# Antibody swaps against a Gemmobacter metal-transport protein

The target was a heavy metal transport/detoxification protein from Gemmobacter aquaticus, possibly a single domain of it. The site spanned two helices, the adjoining loops and a short stretch of strand.

Target sequence: MIRFNIPDMNCGHCRASIEAALTPMPGVNALRFDIDGRMIEVEGDAPAAEIIQVLDAIGFPAKVLG

The binder was an antibody Fv, with heavy (HC) and light (LC) chains each numbered sequentially.

Starting design: VH: QVQLQESGPGLVKPSETLSLTCSISGVSVNSDYWSWIRQSPGKGLEWIGYIFHSRFIKYNPSLKSRLTISVDTSKNQFSLKITSVTAADTAVYYCASIKYSGPTAFEYWGQGTPVTVSS VL: EIVLTQSPATLSVSPGGRASLSCRASQSIRNHLSWYQQKPGQAPRLVIYGASRRATDISPRFSGSRSGTDFNLTISRMQSGDFAVYFCQQRSSWPLTFGQGTKLEIK

Backbone model:
């Protein structure tokens, strides 16, 4: 499980967009959202770098949280 | 209604480049995951690659060095090129997509376009 | 990469009968498996996604199930339009892969 900080994630539309972009990715098996914490958790073996690339493509720059 | 249609030459000579285009109607090319999938006698269905949001591209590693997938937003199309083709590239080529907020599976397919690689 | 092995290669069923098609994954793919139907000269059509969820306009005669890495497609009360080739496909790991197909034919 990998956690990502997404500073621009601040609403329900943001969650819907992120979910729609990540769910089709191979190796993204589950997503958990913390809107107030500007954080998502991704379960699965999708590479963190690819998750960041997809998030950046839809306007949500992200960083891995340790 | 979302519709996909493949186009391109049906015959390509060995060592040349296979080039196909998928025309999309009913939705923007920037909204979904757009894939190329091929089907050959004996090898079945093989995923070639996809493009998402005109920027993120993933290729099947078995073909990756020979592939280019690209988007033409003004025409609402995406394209496939395979360089240095051989008889092994003979197949029916489909474009397909996973729709935003729909099933996480290939819900939309083109009709398929046969491509033969032959002298 | 993940190999999907379908069995049997060919299944013969009488009209009105019940078919059960198997797909086995070489490693865990959770519920990230889809089933497609393909008739001669046509593109594949999505039937089941998420292992057990029916696609739009798919009859409730179609059902999907999972037990570990074993997946099944069951078709009850077979109709003439159900005789086709069926493929499973996984989206759990890159690259995306398909099973080799099961041909469902009239007995």
């Amino acid at each position: 499980m990998i956690r990502f900080n997404i500073p621009d994630m601040n609403c329900g539309h943001c969650r819907a967009s992120i979910e729609a972009a990540l769910t089709p990715m191979p190796g993204v098996n589950a997503l958990r959202f913390d809107i107030d914490g500007r954080m998502i958790e991704v379960e699965g073996d999708a590479p963190a770098a690819e998750i960041i690339q997809v998030l950046d493509a839809i306007g949500f720059p992200a960083k891995v949280l340790g | 209604q979302v519709q996909l249609q493949e186009s391109g030459p049906g015959l390509v000579k060995p060592s040349e480049t296979l080039s196909l285009t998928c025309s999309i109607s009913g939705v923007s090319v920037n909204s979904d995951y757009w894939s190329w999938i091929r089907q050959s006698p004996g090898k079945g269905l093989e995923w070639i690659g996809y493009i998402f949001h005109s920027r993120f591209i993933k290729y099947n590693p078995s073909l990756k060095s020979r592939l280019t997938i690209s988007v033409d937003t003004s025409k609402n199309q995406f394209s496939l090129k395979i360089t240095s083709v051989t008889a092994a590239d003979t197949a029916v080529y489909y474009c397909a997509s996973i729709k935003y907020s729909g099933p996480t599976a290939f819900e939309y397919w083109g009709q398929g376009t046969p491509v033969t690689v032959s002298s | 990469e993940i190999v999907l092995t379908q069995s049997p290669a060919t299944l013969s069923v009488s009209p009105g009968g019940r078919a059960s098609l198997s797909c086995r994954a070489s490693q865990s793919i959770r519920n990230h498996l889809s089933w497609y139907q393909q008739k001669p000269g046509q593109a594949p059509r999505l039937v089941i996604y998420g292992a057990s969820r029916r696609a739009t306009d798919i009859s409730p005669r179609f059902s999907g199930s999972r037990s570990g890495t074993d997946f099944n497609l069951t078709i009850s009360r077979m109709q003439s339009g159900d005789f086709a080739v069926y493929f499973c496909q996984q989206r759990s790991s890159w690259p995306l892969t398909f099973g080799q197909g099961t041909k469902l034919e009239i007995k």

All structures and binding effects here were computed, not measured. Each design was built on the incumbent, the best so far, and compared with it.

## 1. LC R91L and S92Y

These CDR-L3 swaps gave a predicted loss. LC R91 had hydrogen-bonded to the backbone of target T23, and LC S92 backbone-to-backbone with target G27. The variant had no reliable pose. Leucine's side chain cannot hydrogen-bond, but neither swap was isolated.

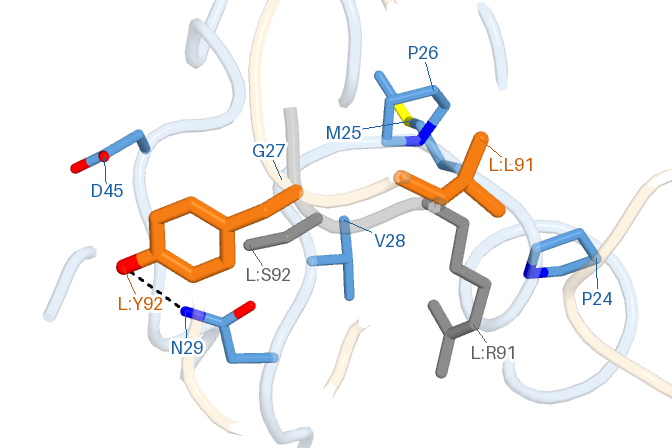
LC R91L and S92Y near target P24–N29 and D45, with old side chains gray, new ones orange and target residues blue. Dashes in these pictures mark polar contacts in a single prediction; only those that persist from model to model count as bonds in the text.

## 2. HC T104M and LC S92T

Predicted binding was reduced. HC T104 in CDR-H3 had rested against target T23 and P24. The longer methionine, or the branched threonine beside target G27, may have fitted poorly, but the pose was too uncertain to tell.

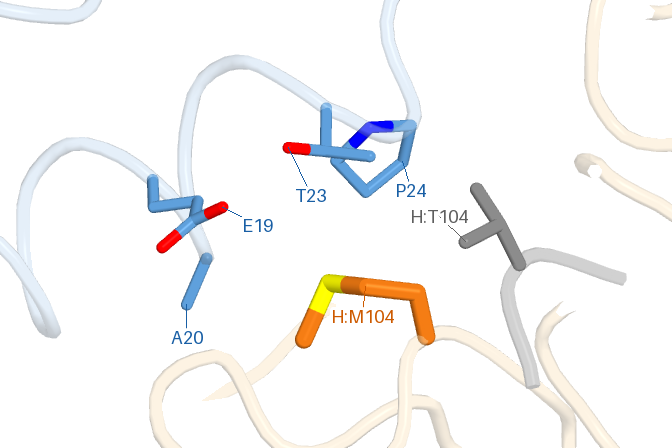
HC T104M with target E19, A20, T23 and P24.

## 3. HC Y50R

This CDR-H2 swap was predicted to diminish binding. The tyrosine had packed against target P26, and no dependable pose emerged with arginine. A flexible, charged side chain was probably a poor substitute for an aromatic face against proline.

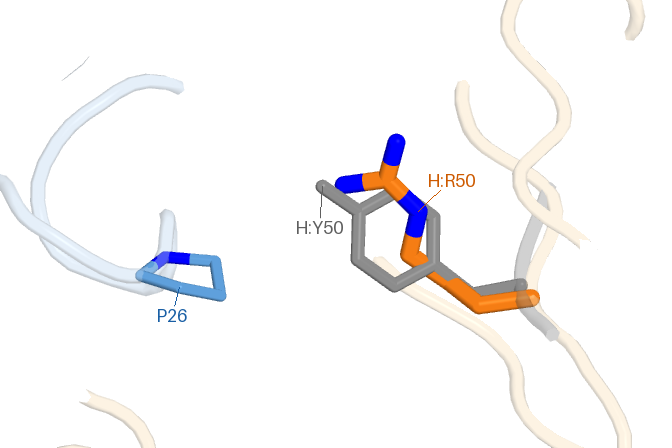
HC Y50R beside target P26.

## 4. LC R91G and L96N

The pair brought a predicted loss. Glycine removed the side chain that had reached target T23, while asparagine put a polar group where LC L96, also in CDR-L3, had met target P26. Either could explain why the complex could not be placed with confidence.

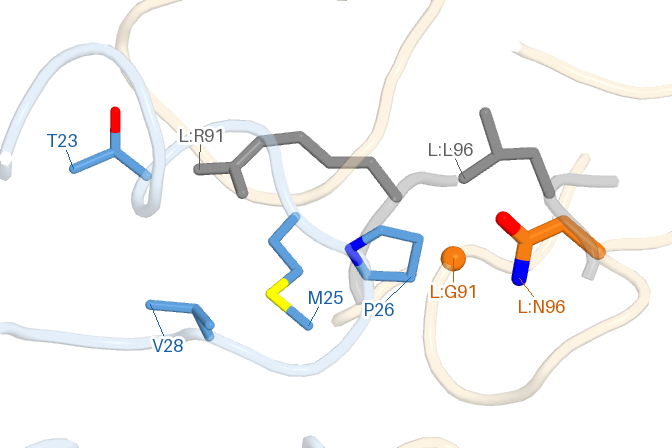
LC R91G and L96N with target T23, M25, P26 and V28.

## 5. HC Y33L and LC S93N

Predicted binding fell. HC Y33 in CDR-H1 had hydrogen-bonded to the backbone of target A21 and leaned on P24, whereas LC S93 in CDR-L3 only grazed the target. Losing the tyrosine seemed the likelier cause, though the pose was unresolved and the swaps were not separated.

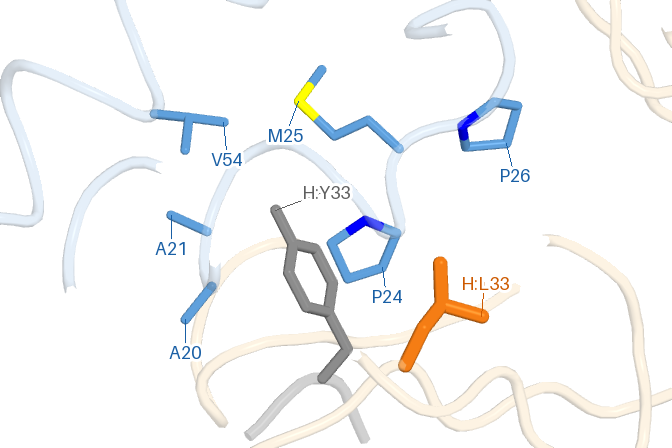
HC Y33L near target A21, P24 and P26.

## 6. HC R55K and F56W

These CDR-H2 swaps left predicted binding about unchanged. HC K55 still touched target A57 but lacked the arginine's salt bridge to D56. HC W56 kept the packing on target E50, Q53 and V54, reached M25 and hydrogen-bonded to Q53. The effects may have cancelled, and the incumbent stayed.

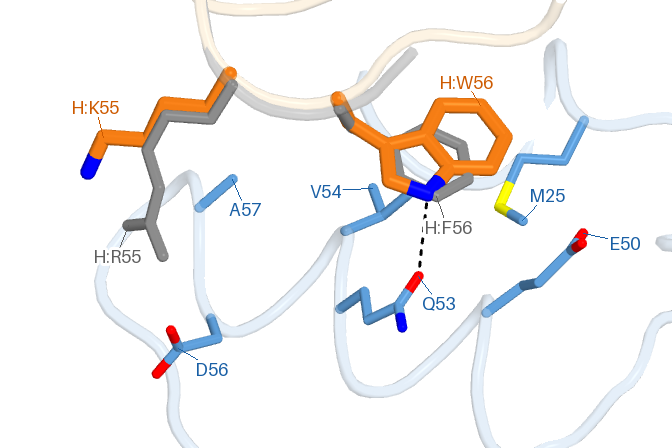
HC R55K and F56W with target M25, E50, Q53, V54, D56 and A57.

## 7. HC Y50F and LC R91K

Predicted binding held roughly level, so neither swap was kept. HC F50 still packed against target P26, suggesting that the ring mattered more than the hydroxyl. LC K91 preserved the bond to the backbone of target T23 and also touched P24.

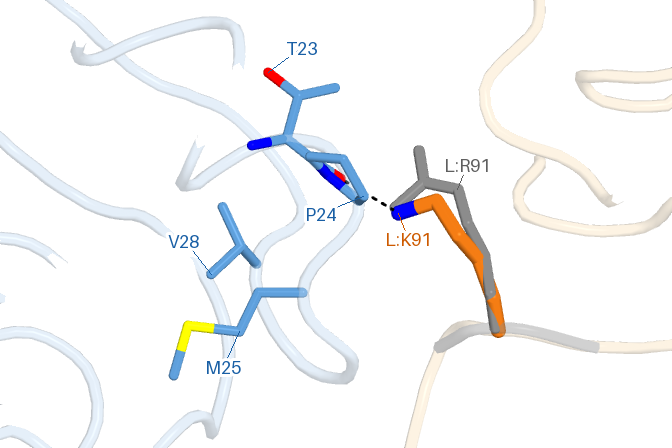
LC R91K with target T23, P24, M25 and V28.

## 8. LC H32N and S93T

The result was a predicted loss. LC H32 in CDR-L1 had both packed against and hydrogen-bonded to target N29. The smaller asparagine may have failed to do both, but without a trustworthy pose, the swap at the marginal LC S93 could not be excluded.

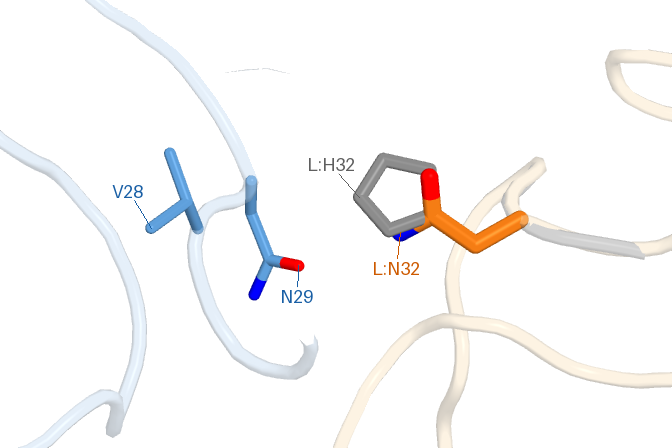
LC H32N, overlaid on the earlier pose, with target V28 and N29.

## 9. HC F56Y and LC S92Y

Together these gave a large predicted gain. HC Y56 retained the phenylalanine's packing and added a hydrogen bond to target E50. LC Y92 kept the backbone bond to target G27 while packing against and hydrogen-bonding to D45. Tyrosine suits such acidic neighbours, offering a ring for packing and a hydroxyl donor.

Elsewhere, LC R91 gained a bond to the backbone of target M25, LC W94 reached target E50, and LC R30 lost its salt bridge to target E43. Credit could not be divided, but S92Y's presence here pointed toward R91L as the problem in design 1. This became the incumbent.

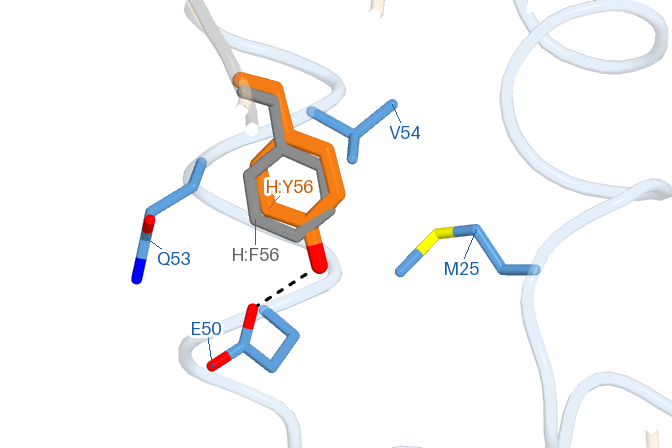
HC F56Y with target M25, E50, Q53 and V54.

## 10. LC R91N

Predicted binding improved, and the swap was carried forward. The arginine had bonded to the backbone of target T23 and M25. Asparagine bonded instead to the backbone of P24 and packed against P26. A compact, neutral amide may have fitted this loop more comfortably.

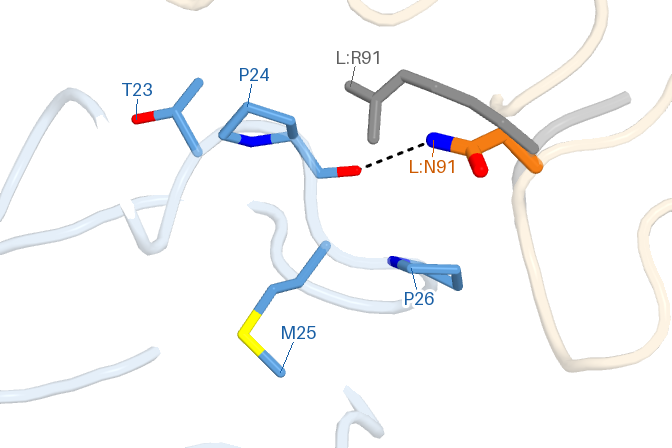
LC R91N with target T23–P26.

## 11. LC R30I and N91D

A large predicted loss followed, with no credible pose. LC R30 in CDR-L1 had by now formed a salt bridge to target D45, which isoleucine could not maintain. Aspartate at LC 91 lacked asparagine's donor and probably placed negative charge near the target's backbone carbonyls.

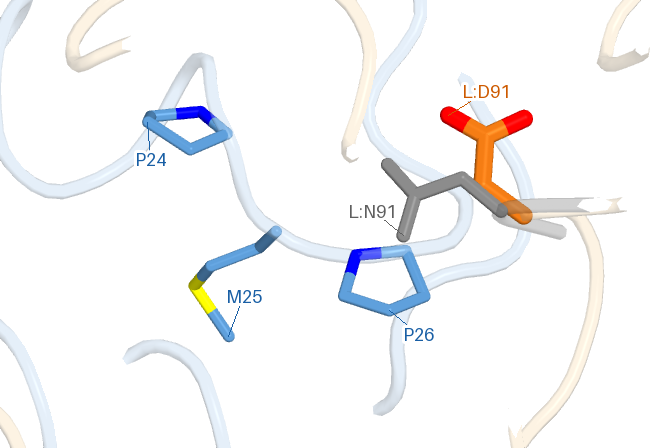
LC N91D, overlaid on the earlier pose, with target P24, M25 and P26.

## 12. HC I98F

This CDR-H3 swap was predicted to diminish binding sharply. Phenylalanine still touched target P24, as isoleucine had, but LC R30 lost its salt bridge to target D45 and LC Y92 its packing there. The bulkier ring may have shifted the whole Fv.

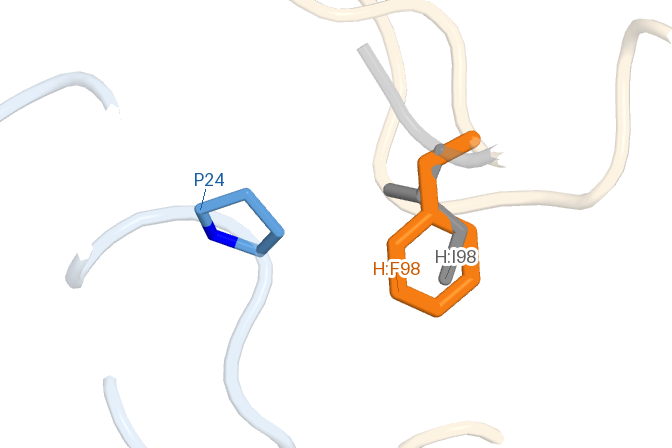
HC I98F against target P24.

## 13. HC Y33L and LC W94L

Predicted binding dropped steeply, and the pose became unreliable. Leucine could not reproduce HC Y33's bond to target A21, and offered less surface than LC W94 in CDR-L3, which had covered target M25, P26 and E50. Both designs containing Y33L had lost ground, though neither tested it alone.

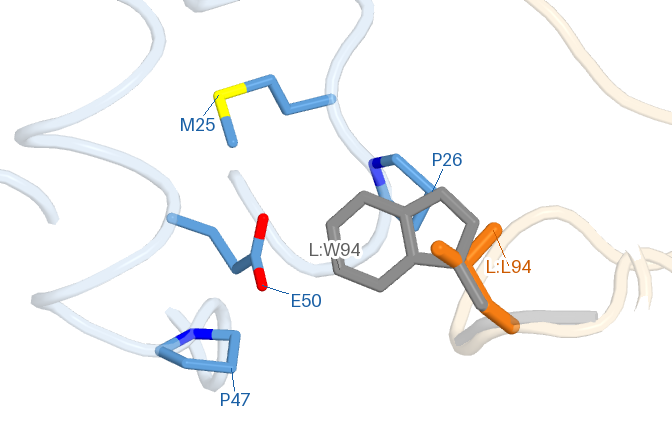
LC W94L, overlaid on the earlier pose, with target M25, P26, P47 and E50.

## 14. HC Y100N and G102I

These CDR-H3 swaps produced a predicted gain and became part of the incumbent. HC Y100 had packed against target A20, while the asparagine only brushed that helix. HC G102 had made no lasting contact, but isoleucine settled against target T23, V28 and N29. This new packing plausibly outweighed both the lost ring and LC N91's bond to target P24, which also disappeared, though neither swap was tested separately.

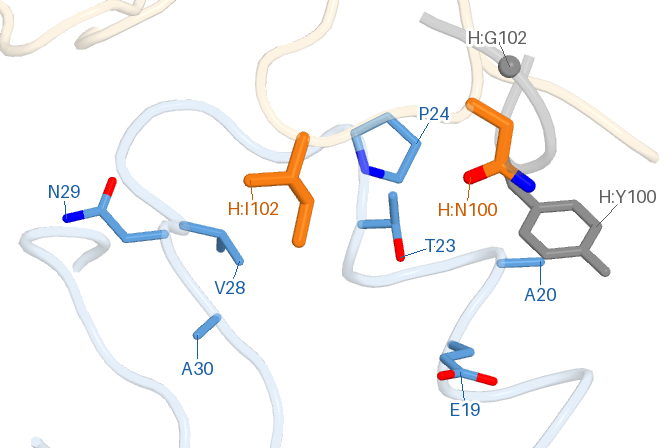
HC Y100N and G102I with target E19, A20, T23, P24, V28 and N29.

## 15. HC S101D and LC R30V

Predicted binding was essentially unchanged, and the incumbent stayed. HC 101 in CDR-H3 only skimmed target T23 and P24 with either side chain. LC V30 gave up the salt bridge to target D45 and most contact with N29, while HC I102 reached target L31 and LC Y92 packed against target G27. The bridge thus looked dispensable here, casting more suspicion on N91D in design 11.

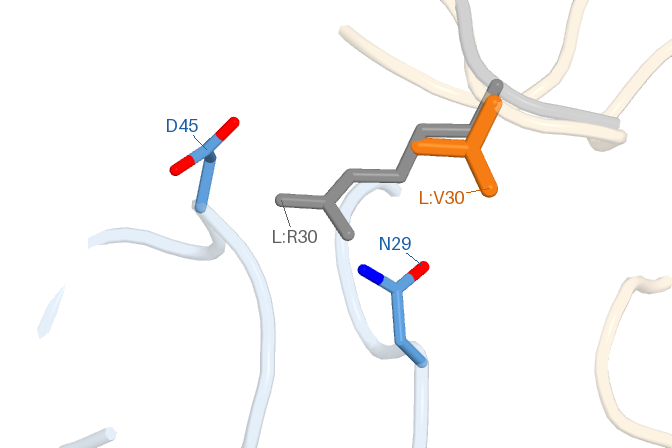
LC R30V with target N29 and D45.

## The best design and what the target wants

Design 14 was best overall, carrying HC F56Y, Y100N and G102I with LC R91N and S92Y. It had a confidently modelled interface and a large predicted gain over the start.

Final design: VH: QVQLQESGPGLVKPSETLSLTCSISGVSVNSDYWSWIRQSPGKGLEWIGYIFHSRYIKYNPSLKSRLTISVDTSKNQFSLKITSVTAADTAVYYCASIKNSIPTAFEYWGQGTPVTVSS VL: EIVLTQSPATLSVSPGGRASLSCRASQSIRNHLSWYQQKPGQAPRLVIYGASRRATDISPRFSGSRSGTDFNLTISRMQSGDFAVYFCQQNYSWPLTFGQGTKLEIK

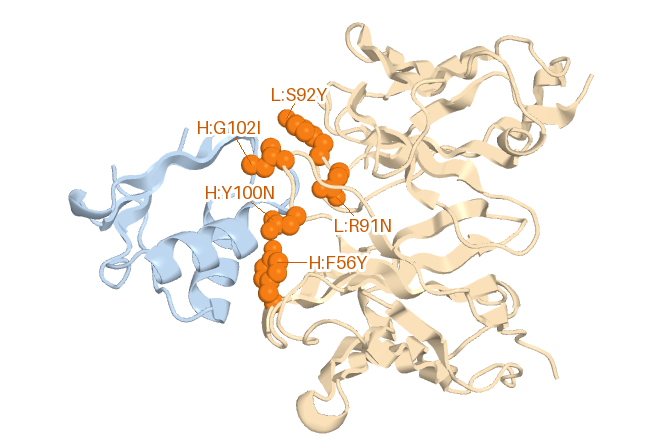
The final complex, with the target pale blue, the binder pale orange and side chains differing from the start as orange spheres.

The predictions favored enclosing the target's P24–G27 loop in aromatic and aliphatic side chains: HC Y33, I98 and T104 against P24, and LC W94 and L96 against P26. Isoleucine at HC 102 extended that cover to target V28 and N29, with LC H32 hydrogen-bonding to N29.

At the acidic flanks, they favored tyrosines at HC 56 and LC 92, facing target E50 and D45. HC K58 also paired with target E50, and HC F52 covered target A21, V54 and I58, though neither was varied. Asparagine did best at LC 91, although its hydrogen bond did not persist.

The clearest things to avoid were arginine in place of the ring at HC 50 and phenylalanine at HC 98. On weaker evidence from paired swaps, the predictions also disfavored leucine at HC 33 or LC 94, and leucine, glycine or aspartate at LC 91.